Q: The target is a cyanobacterial anti-anti-sigma regulatory factor, with this sequence: MGVNPCILADSQDTHRSREEICMNVVIQPQGNLDLKASAMLQQNIARLAWEKYNRWFIDLGEVTTVSHSGLIALITANQLAKKTGRRLSLCNLKGSVMYLLEITELDRLLDILSDDDEPMGVVDKIVF

The starting nanobody, numbered sequentially along its chain, is: EVQLVESGGGLVQAGGSLRLSCVASGITSDILFLAWYRQPPGNERDWVATILRALIDYADSVKGRFTVSRDNAKNTLYLQMNSLEPEDTATYYCWDLINFIWGQGTLVTVSS

Co-folded model of the target and the binder:
């Protein structure tokens, strides 16, 4: 039912039990969001709906261009996160991608972190 | 809350034309991204076309024959289908990408 909202704290080896663990996930495409990469993004996002991560990040730092399929994949990811009670944010956007989101008005739908923000806590990564 | 109603389907001879409409109601956001899909008899739903505000894209099988347009004042998406082929026979669905809502579909039958 619920997701794990906790941030993983580093436990020391002496008699300390682990604190509540919060799981964040970062999905990082390693190139432009073309048709193939968009399909891989959709697959990974669909799998996250079965996982206990409560905070989803898409790191677009290696992405210069986004195809139409890529825009659909981002919309779908966002709406799936909302419907399943998770929060999705985009980070590390290059100017070309930011411009595309602005002209499509997707910047009004998607939560875009500033350049100074980064995921906090323990972070699992999916790179493709 | 959001509802999509397709209309305009029917029986048409190969080479003919039809214009489908998708009327959206219950809209609570000024962001409305819509797509056309079709489901041939006994098959999966296939993507046909998407409109993201001004950005429009089409499946290769329909490029040059189908045209999407939108009347924002009426919250209506249109699909103009020309040079229809028997392979275009399908139930055509409108899809709201934001709300994950399908319409009921409208049947298009293209006879040879």
């Amino acid at each position: 039912m619920g997701v794990n909202p906790c941030i993983l704290a580093d436990s020391q080896d002496t008699h300390r039990s682990r604190e509540e663990i919060c799981m964040n996930v970062v999905i990082q495409p390693q190139g432009n969001l073309d048709l193939k990469a968009s399909a891989m993004l959709q697959q990974n996002i669909a799998r996250l709906a079965w996982e206990k991560y409560n905070r989803w990040f898409i790191d677009l730092g290696e992405v210069t261009t986004v195809s139409h399929s890529g825009l659909i994949a981002l919309i779908t990811a966002n709406q799936l996160a909302k419907k399943t009670g998770r929060r999705l944010s985009l980070c590390n956007l290059k100017g070309s991608v930011m411009y595309l989101l602005e002209i499509t008005e997707l910047d009004r739908l998607l939560d875009i972190l500033s350049d100074d923000d980064e995921p906090m806590g323990v972070v699992d990564k999916i790179v493709f | 809350e959001v509802q999509l109603v397709e209309s305009g389907g029917g029986l048409v001879q190969a080479g003919g034309s039809l214009r489908l409409s998708c009327v959206a109601s219950g809209i609570t956001s000024d962001i409305l991204f819509l797509a056309w899909y079709r489901q041939p008899p006994g098959n999966e739903r296939d993507w046909v076309a998407t409109i993201l505000r001004a950005l429009i894209d089409y499946a290769d099988s329909v490029k040059g024959r189908f045209t999407v347009s939108r009347d924002n004042a009426k919250n209506t998406l249109y699909l103009q289908m020309n040079s229809l082929e028997p392979e275009d026979t399908a139930t055509y669905y409108c899809w709201d990408l934001i709300n994950f809502i399908w319409g009921q579909g409208t049947l298009v039958t293209v006879s040879s």

A: All structures and outcomes here come from computation, and none has been measured.

Q: The first candidate carries D30Q, F33W and D57Q. Which binds more strongly, this or the starting design?

A: Neither; they are predicted to be about equivalent, so the start remains the current lead. In the binder's CDR1, Q30 gives up the salt bridge to target R108, and neighbouring I31 loses that residue too. W33 leaves target I75 but keeps L106, reaches E105 and hydrogen-bonds to the backbone of T104. In CDR2, Q57 only grazes target H68. The gains and losses may cancel.

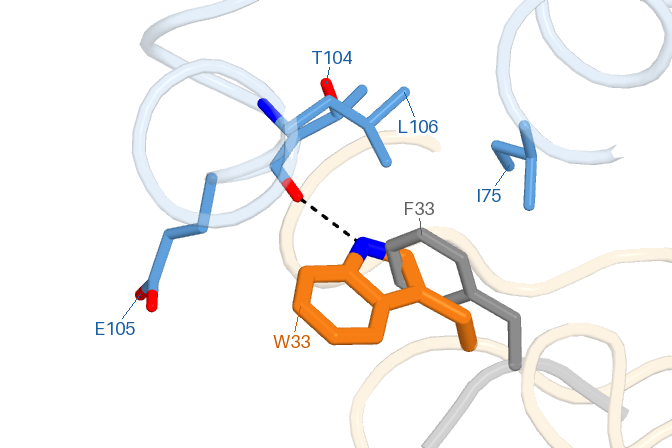
F33W beside target I75, T104, E105 and L106, with the old side chain gray, the new one orange and target residues blue. In every panel, a dashed line is a polar contact in that particular model; the description keeps to bonds found in a majority of the models.

Q: If L55Y and I98H go in, is the complex more or less stable?

A: Less stable, by prediction, and both are dropped. In the lead, L55 in CDR2 rests against target T104, while I98 in CDR3 touches target L109 and hydrogen-bonds through its backbone to Q79. Larger, more polar rings may suit these spots poorly, but the candidate has no reliable pose to show which is responsible.

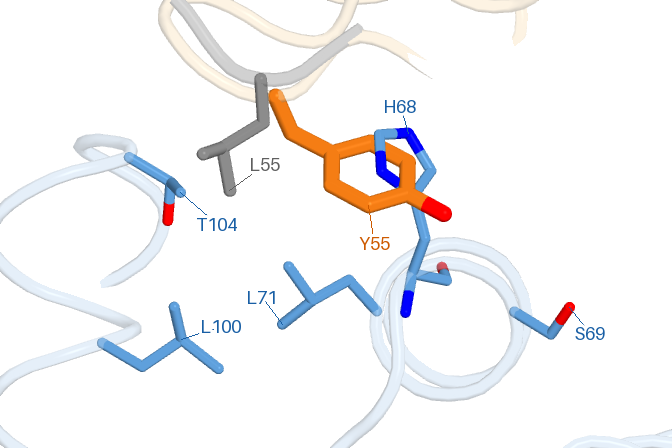
L55Y, overlaid on the earlier pose, with target H68, S69, L71, L100 and T104.

Q: How is binding affected by R53P with D57A?

A: Negatively, in the model, so the lead stays. R53 in CDR2 forms a salt bridge with E105 on a target loop, and D57 lies against target H68. Proline removes the positive charge and constrains the backbone, while alanine offers H68 little surface. Either could matter, and the new binding arrangement is uncertain.

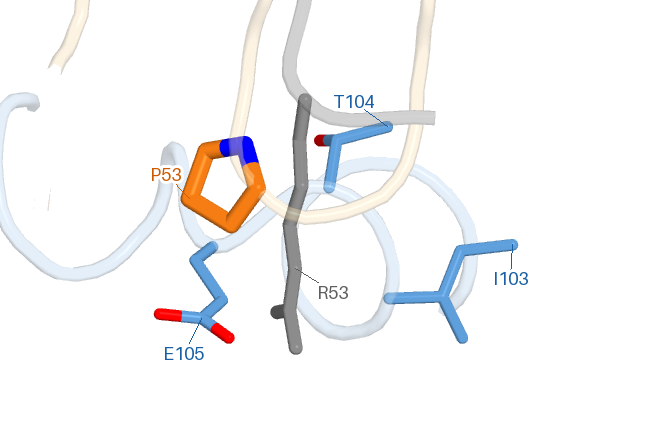
R53P near target I103, T104 and E105.

Q: Do R53K and F100Q cost anything in binding?

A: No, predicted binding improves, and this becomes the current lead. K53 preserves the salt bridge to target E105 and also meets T104. In CDR3, F100 lay across target T76, Q79 and K83, whereas Q100 touches only Q79. An amide may suit that polar stretch of helix better than a phenyl ring, though the credit cannot be divided between the replacements.

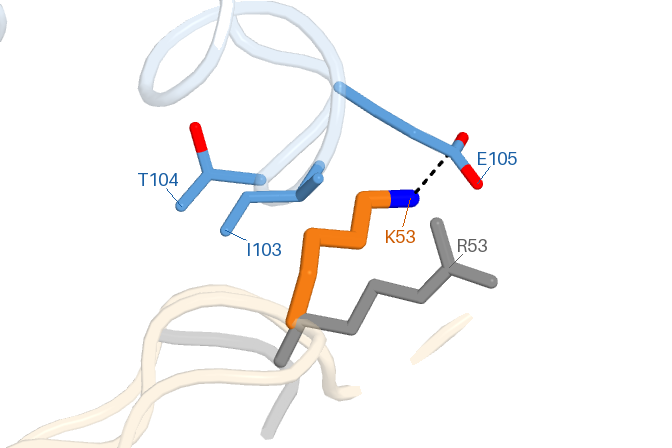
R53K alongside target I103, T104 and E105.

Q: What is the verdict on K53Y: tighter, looser or the same?

A: Much looser, as modelled, and K53 is kept. Tyrosine cannot reproduce lysine's charge pairing with target E105, and the binder can no longer be placed with confidence. This replacement comes alone, so it suggests that the salt bridge is an important anchor.

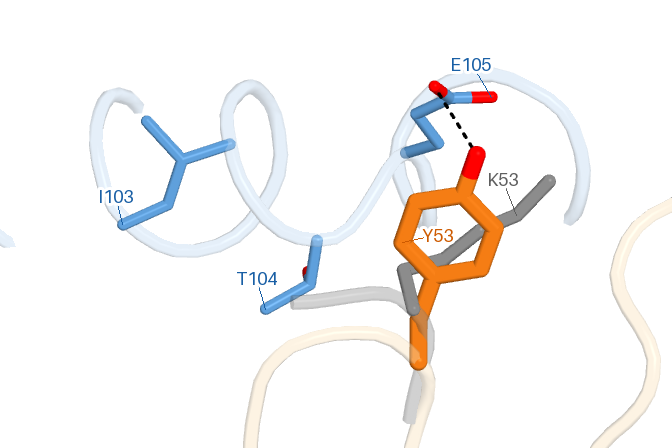
K53Y with target I103, T104 and E105.

Q: Are F33Y and L55G together expected to enhance or reduce affinity?

A: They are expected to reduce it sharply, and the pair is set aside. F33 sits against the hydrophobic target residues I75 and L106, and L55 covers T104. Tyrosine adds a hydroxyl to the ring, while glycine removes the leucine side chain and makes CDR2 more flexible. No dependable pose emerges, and this result alone cannot assign blame.

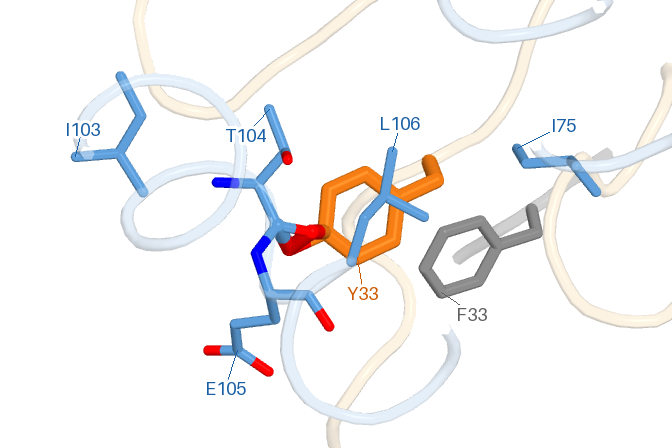
F33Y among target I75, I103, T104, E105 and L106.

Q: How does a candidate with T50V, L55D and I98F rank against the current lead?

A: The lead is predicted to bind far more strongly, and it stays. Its T50, in CDR2, touches target I72, with L55 at T104 and I98 at Q79 and L109. Valine is close to threonine in size, but aspartate puts a charge where leucine was, and phenylalanine needs more room than isoleucine. These are plausible problems, though the candidate's contacts are unresolved.

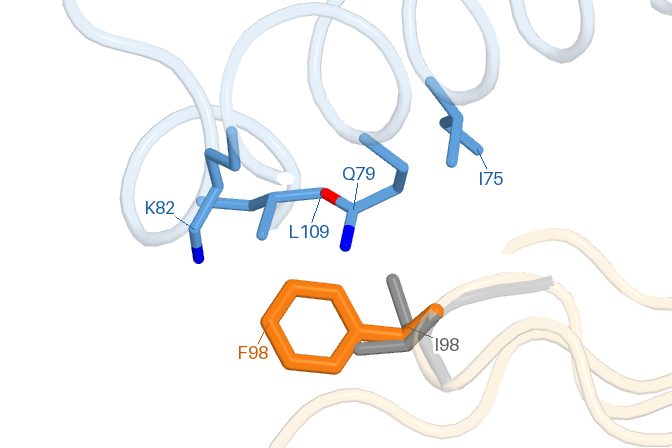
I98F, superimposed on the earlier pose, with target I75, Q79, K82 and L109.

Q: Would L55N with I98L make the complex more or less stable?

A: Much less stable in the prediction, so neither is retained. Asparagine makes the surface facing target T104 polar, and leucine shifts the branch point of the side chain beside target L109. The pose is again uncertain. Every candidate replacing L55 has fared worse, hinting that its hydrophobic contact matters, but each also carried another change.

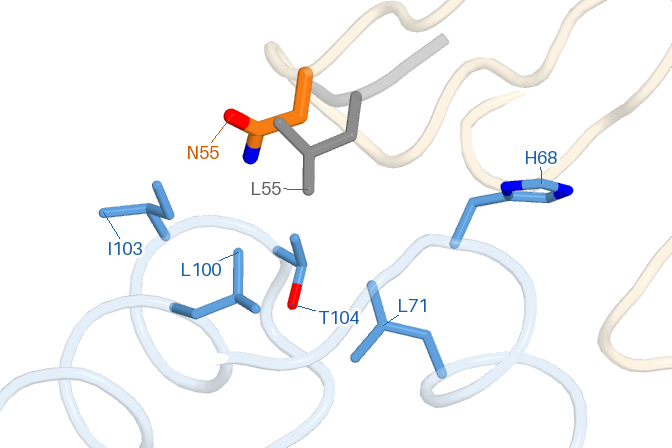
L55N near target H68, L71, L100, I103 and T104.

Q: What does K53I do to binding?

A: It lowers predicted binding greatly, and the lead is unchanged. Isoleucine offers hydrocarbon surface, as lysine's stem does against target T104, but has no charge for E105. The model finds no convincing placement. Together with K53Y, this suggests that hydrophobic contact cannot stand in for the salt bridge.

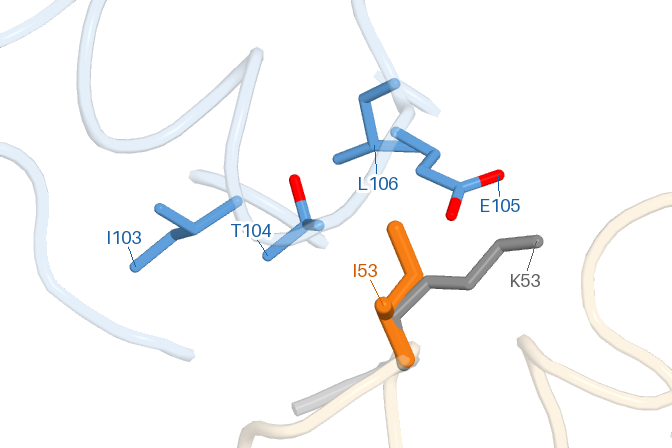
K53I, laid onto the earlier pose, with target I103, T104, E105 and L106.

Q: Is there a binding cost to L52Q?

A: Yes, binding is predicted to weaken, so L52 stays. This CDR2 leucine nestles against L71 and I75 on a target helix. Glutamine leaves both for T104, hydrogen-bonding to its backbone. Elsewhere, binder T50 and Q100 gain hydrogen bonds to target H68 and T76 respectively, I98 trades L109 for I75, and D57 loses H68. The added polar bonds apparently do not repay the lost hydrophobic packing.

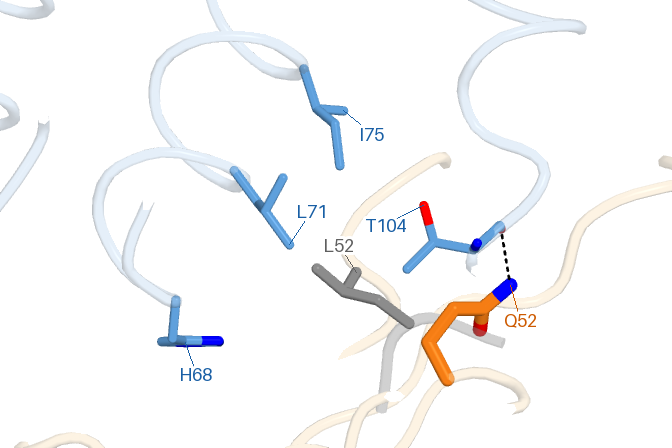
L52Q with target H68, L71, I75 and T104.

Q: Do F33Q, L52Q and D57H together give tighter, looser or the same binding?

A: Far looser, by prediction, and all are discarded. F33 and L52 jointly cover the target's L71, I75 and L106, so making both polar probably leaves that greasy patch without a partner. Histidine also replaces the aspartate beside target H68, but with no trustworthy pose its part is unknown.

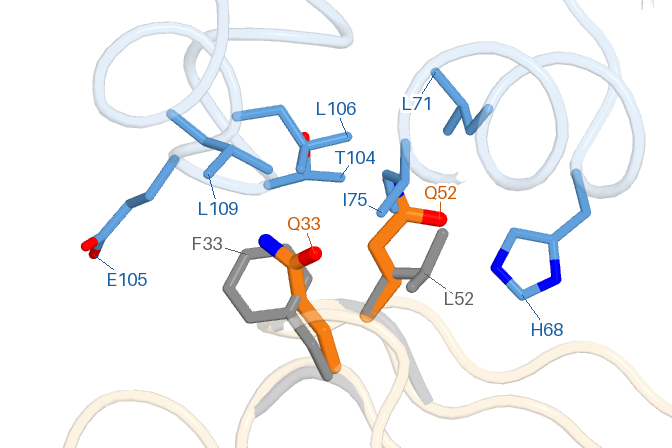
L52Q and F33Q, overlaid on the earlier pose, with target H68, L71, I75, T104, E105, L106 and L109.

Q: Should Q100N be affinity-enhancing or affinity-reducing?

A: It is expected to be reducing, and Q100 remains. Asparagine carries the same amide on a shorter arm and still touches target Q79. Reach may matter, but the contacts do not explain the drop.

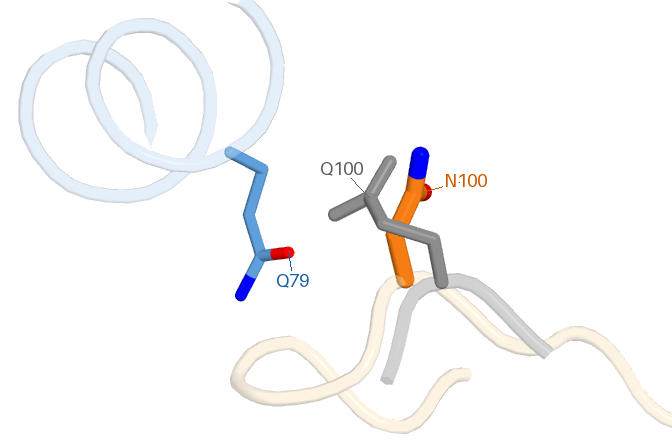
Q100N next to target Q79.

Q: Rank F33Y on its own against the current lead: which binds more strongly?

A: The candidate appears stronger in the model and takes the lead. Tyrosine keeps the ring against target I75 and L106 and adds a hydrogen bond to the backbone of T104, presumably through its hydroxyl. It thus seems to serve both the hydrophobic patch and its polar edge. This also points to L55G as the likely liability in the earlier pairing.

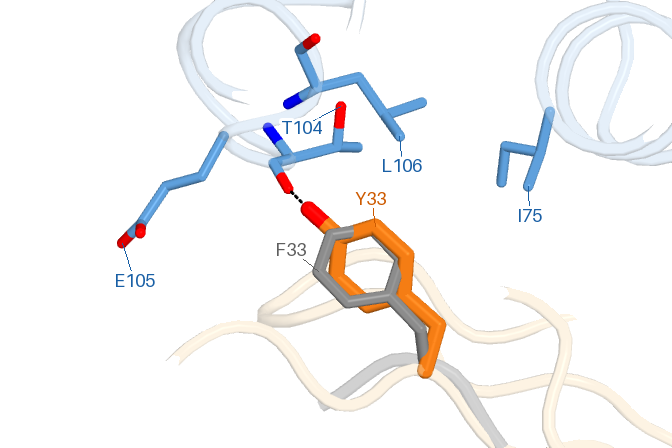
F33Y beside target I75, T104, E105 and L106.

Q: With L97I added, is the complex more or less stable?

A: It is predicted to be more stable, and I97 is carried forward. This CDR3 position touches target I72 and I75 both before and after, but now binder W95 also reaches I72. Binder D30 loses its salt bridge to target R108, and D57 slips from H68. Branching closer to the backbone may seat CDR3 better on the helix, enough to outweigh those losses.

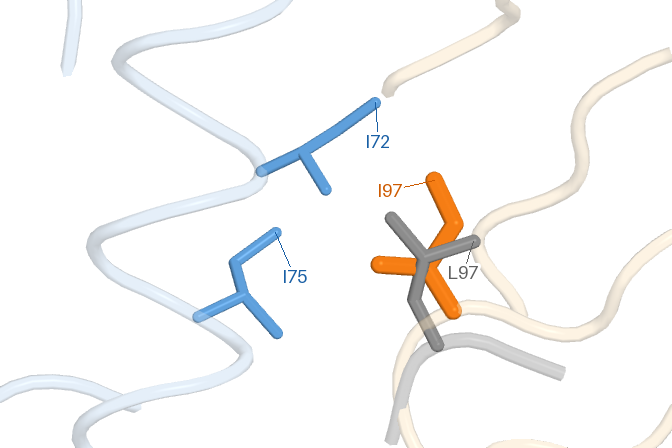
L97I against target I72 and I75.

Q: How do Y33R, L52S and I98P affect binding?

A: Very negatively, as computed, so the lead holds. Arginine brings a charge to the position where Y33 meets target L106 and T104. Serine is too short to mimic L52 against L71 and T104, and proline may distort the backbone that hydrogen-bonds to target Q79. Any of these could contribute, and the candidate's pose is undetermined.

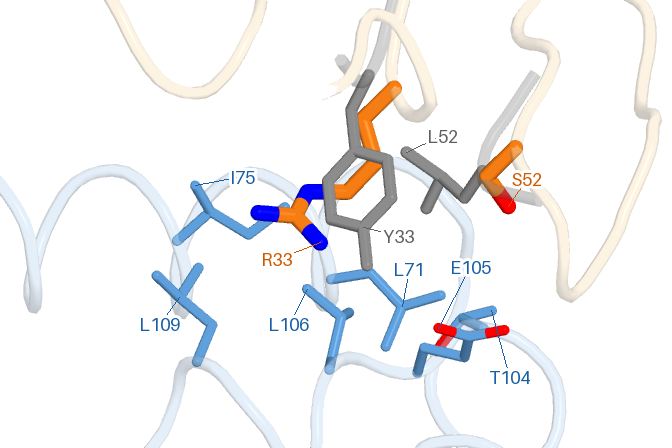
Y33R and L52S, placed on the earlier pose, with target L71, I75, T104, E105, L106 and L109.

Q: Do Y33K and L52W cost any binding?

A: Yes, the predicted loss is large, and neither is kept. Lysine removes the aromatic ring from target L106. Tryptophan is hydrophobic, but may be too bulky for leucine's place between target L71 and T104. With no credible pose, their effects cannot be separated.

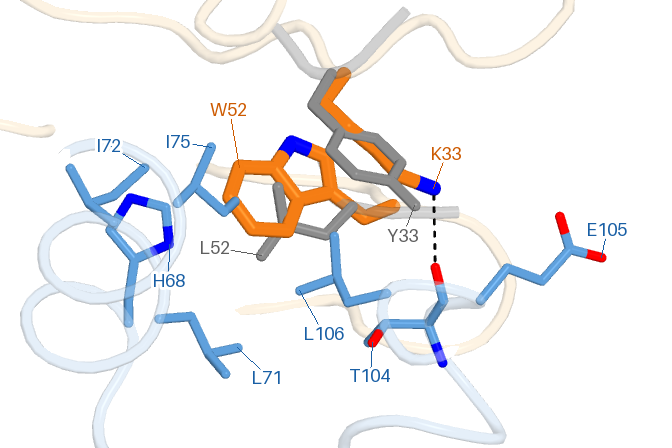
L52W and Y33K with target H68, L71, I72, I75, T104, E105 and L106.

Q: What is the verdict on T28G, S29A and I98V?

A: Tighter, in the prediction, making this the current lead. Positions 28 and 29 in CDR1 have no lasting contact with the target before or after. V98 keeps the backbone hydrogen bond to target Q79, and binder T50 gains contact with target H68. Valine retains isoleucine's branching with less bulk, which may help the binder settle, but the CDR1 changes could also act indirectly.

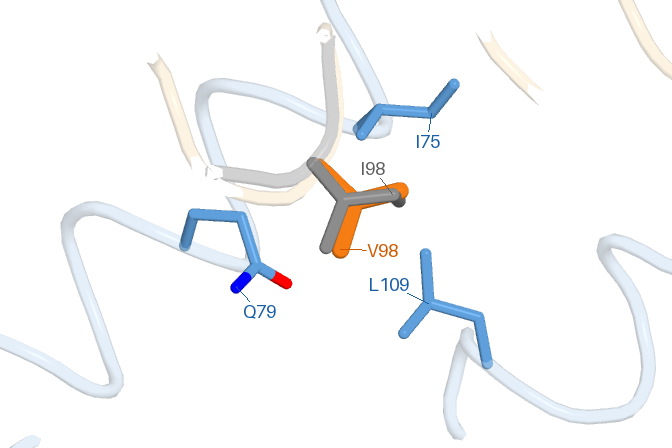
I98V near target I75, Q79 and L109.

Q: Are K53R and D57S expected to enhance or reduce affinity?

A: They are expected to enhance it, and both are adopted. Arginine keeps lysine's contacts with target T104 and E105, including the salt bridge. D57 only brushed target H68, whereas the small, neutral S57 sits against it. That may explain the gain, although neither replacement is isolated. Lysine and arginine have each been part of an improvement, so neither is clearly superior.

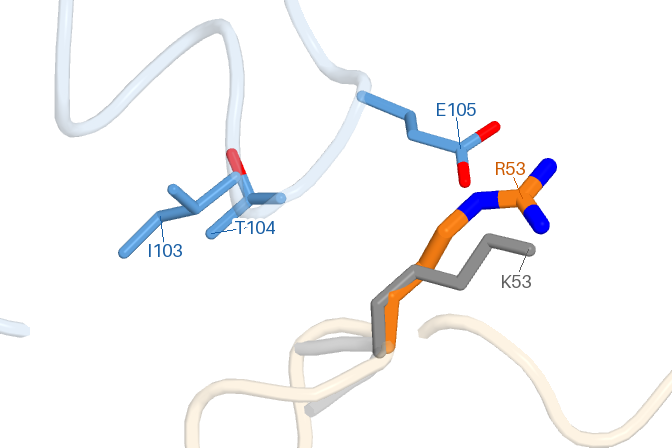
K53R with target I103, T104 and E105.

Q: Which design is best overall?

A: That last candidate, which is predicted to bind far better than the start and has a confidently modelled interface. It carries T28G, S29A, F33Y, D57S, L97I, I98V and F100Q, with position 53 back to arginine.

Its sequence is: EVQLVESGGGLVQAGGSLRLSCVASGIGADILYLAWYRQPPGNERDWVATILRALISYADSVKGRFTVSRDNAKNTLYLQMNSLEPEDTATYYCWDIVNQIWGQGTLVTVSS

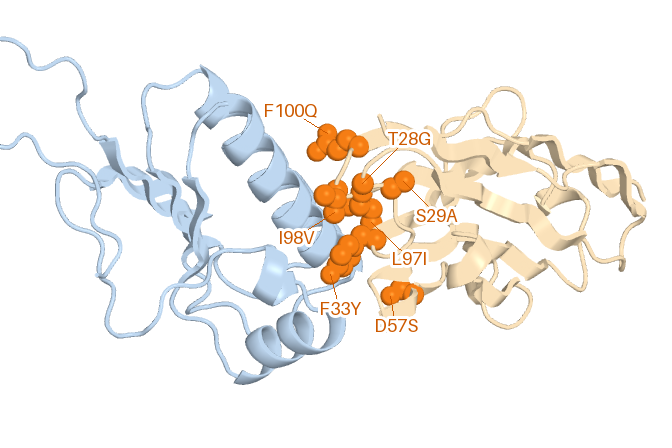
The whole final complex, with the target pale blue, the binder pale orange and side chains that differ from the start as orange spheres.

Q: What does this target want from a binder?

A: The predictions favor fitted hydrophobic side chains over the target's helices, with polar partners at the edges. Binder L52 covers target L71, while W95 and I97 meet I72, and I97 also reaches I75. Tyrosine at 33 combines a ring for target L106 with a hydrogen bond to the T104 backbone. Position 53 calls for lysine or arginine to pair with target E105.

With less certainty, they favor leucine at 55 against target T104, valine at 98 by Q79, and a small neutral residue at 57, which joins T50 and framework W47 around target H68. Glutamine does better than asparagine at 100, while the salt bridge to target R108 appears dispensable.

The clearest things to avoid are losing the positive charge at 53 and making 52 polar. Charged residues at 33, replacements of L55, and rings at 98 also accompany weaker predicted binding, though only in combination with other changes.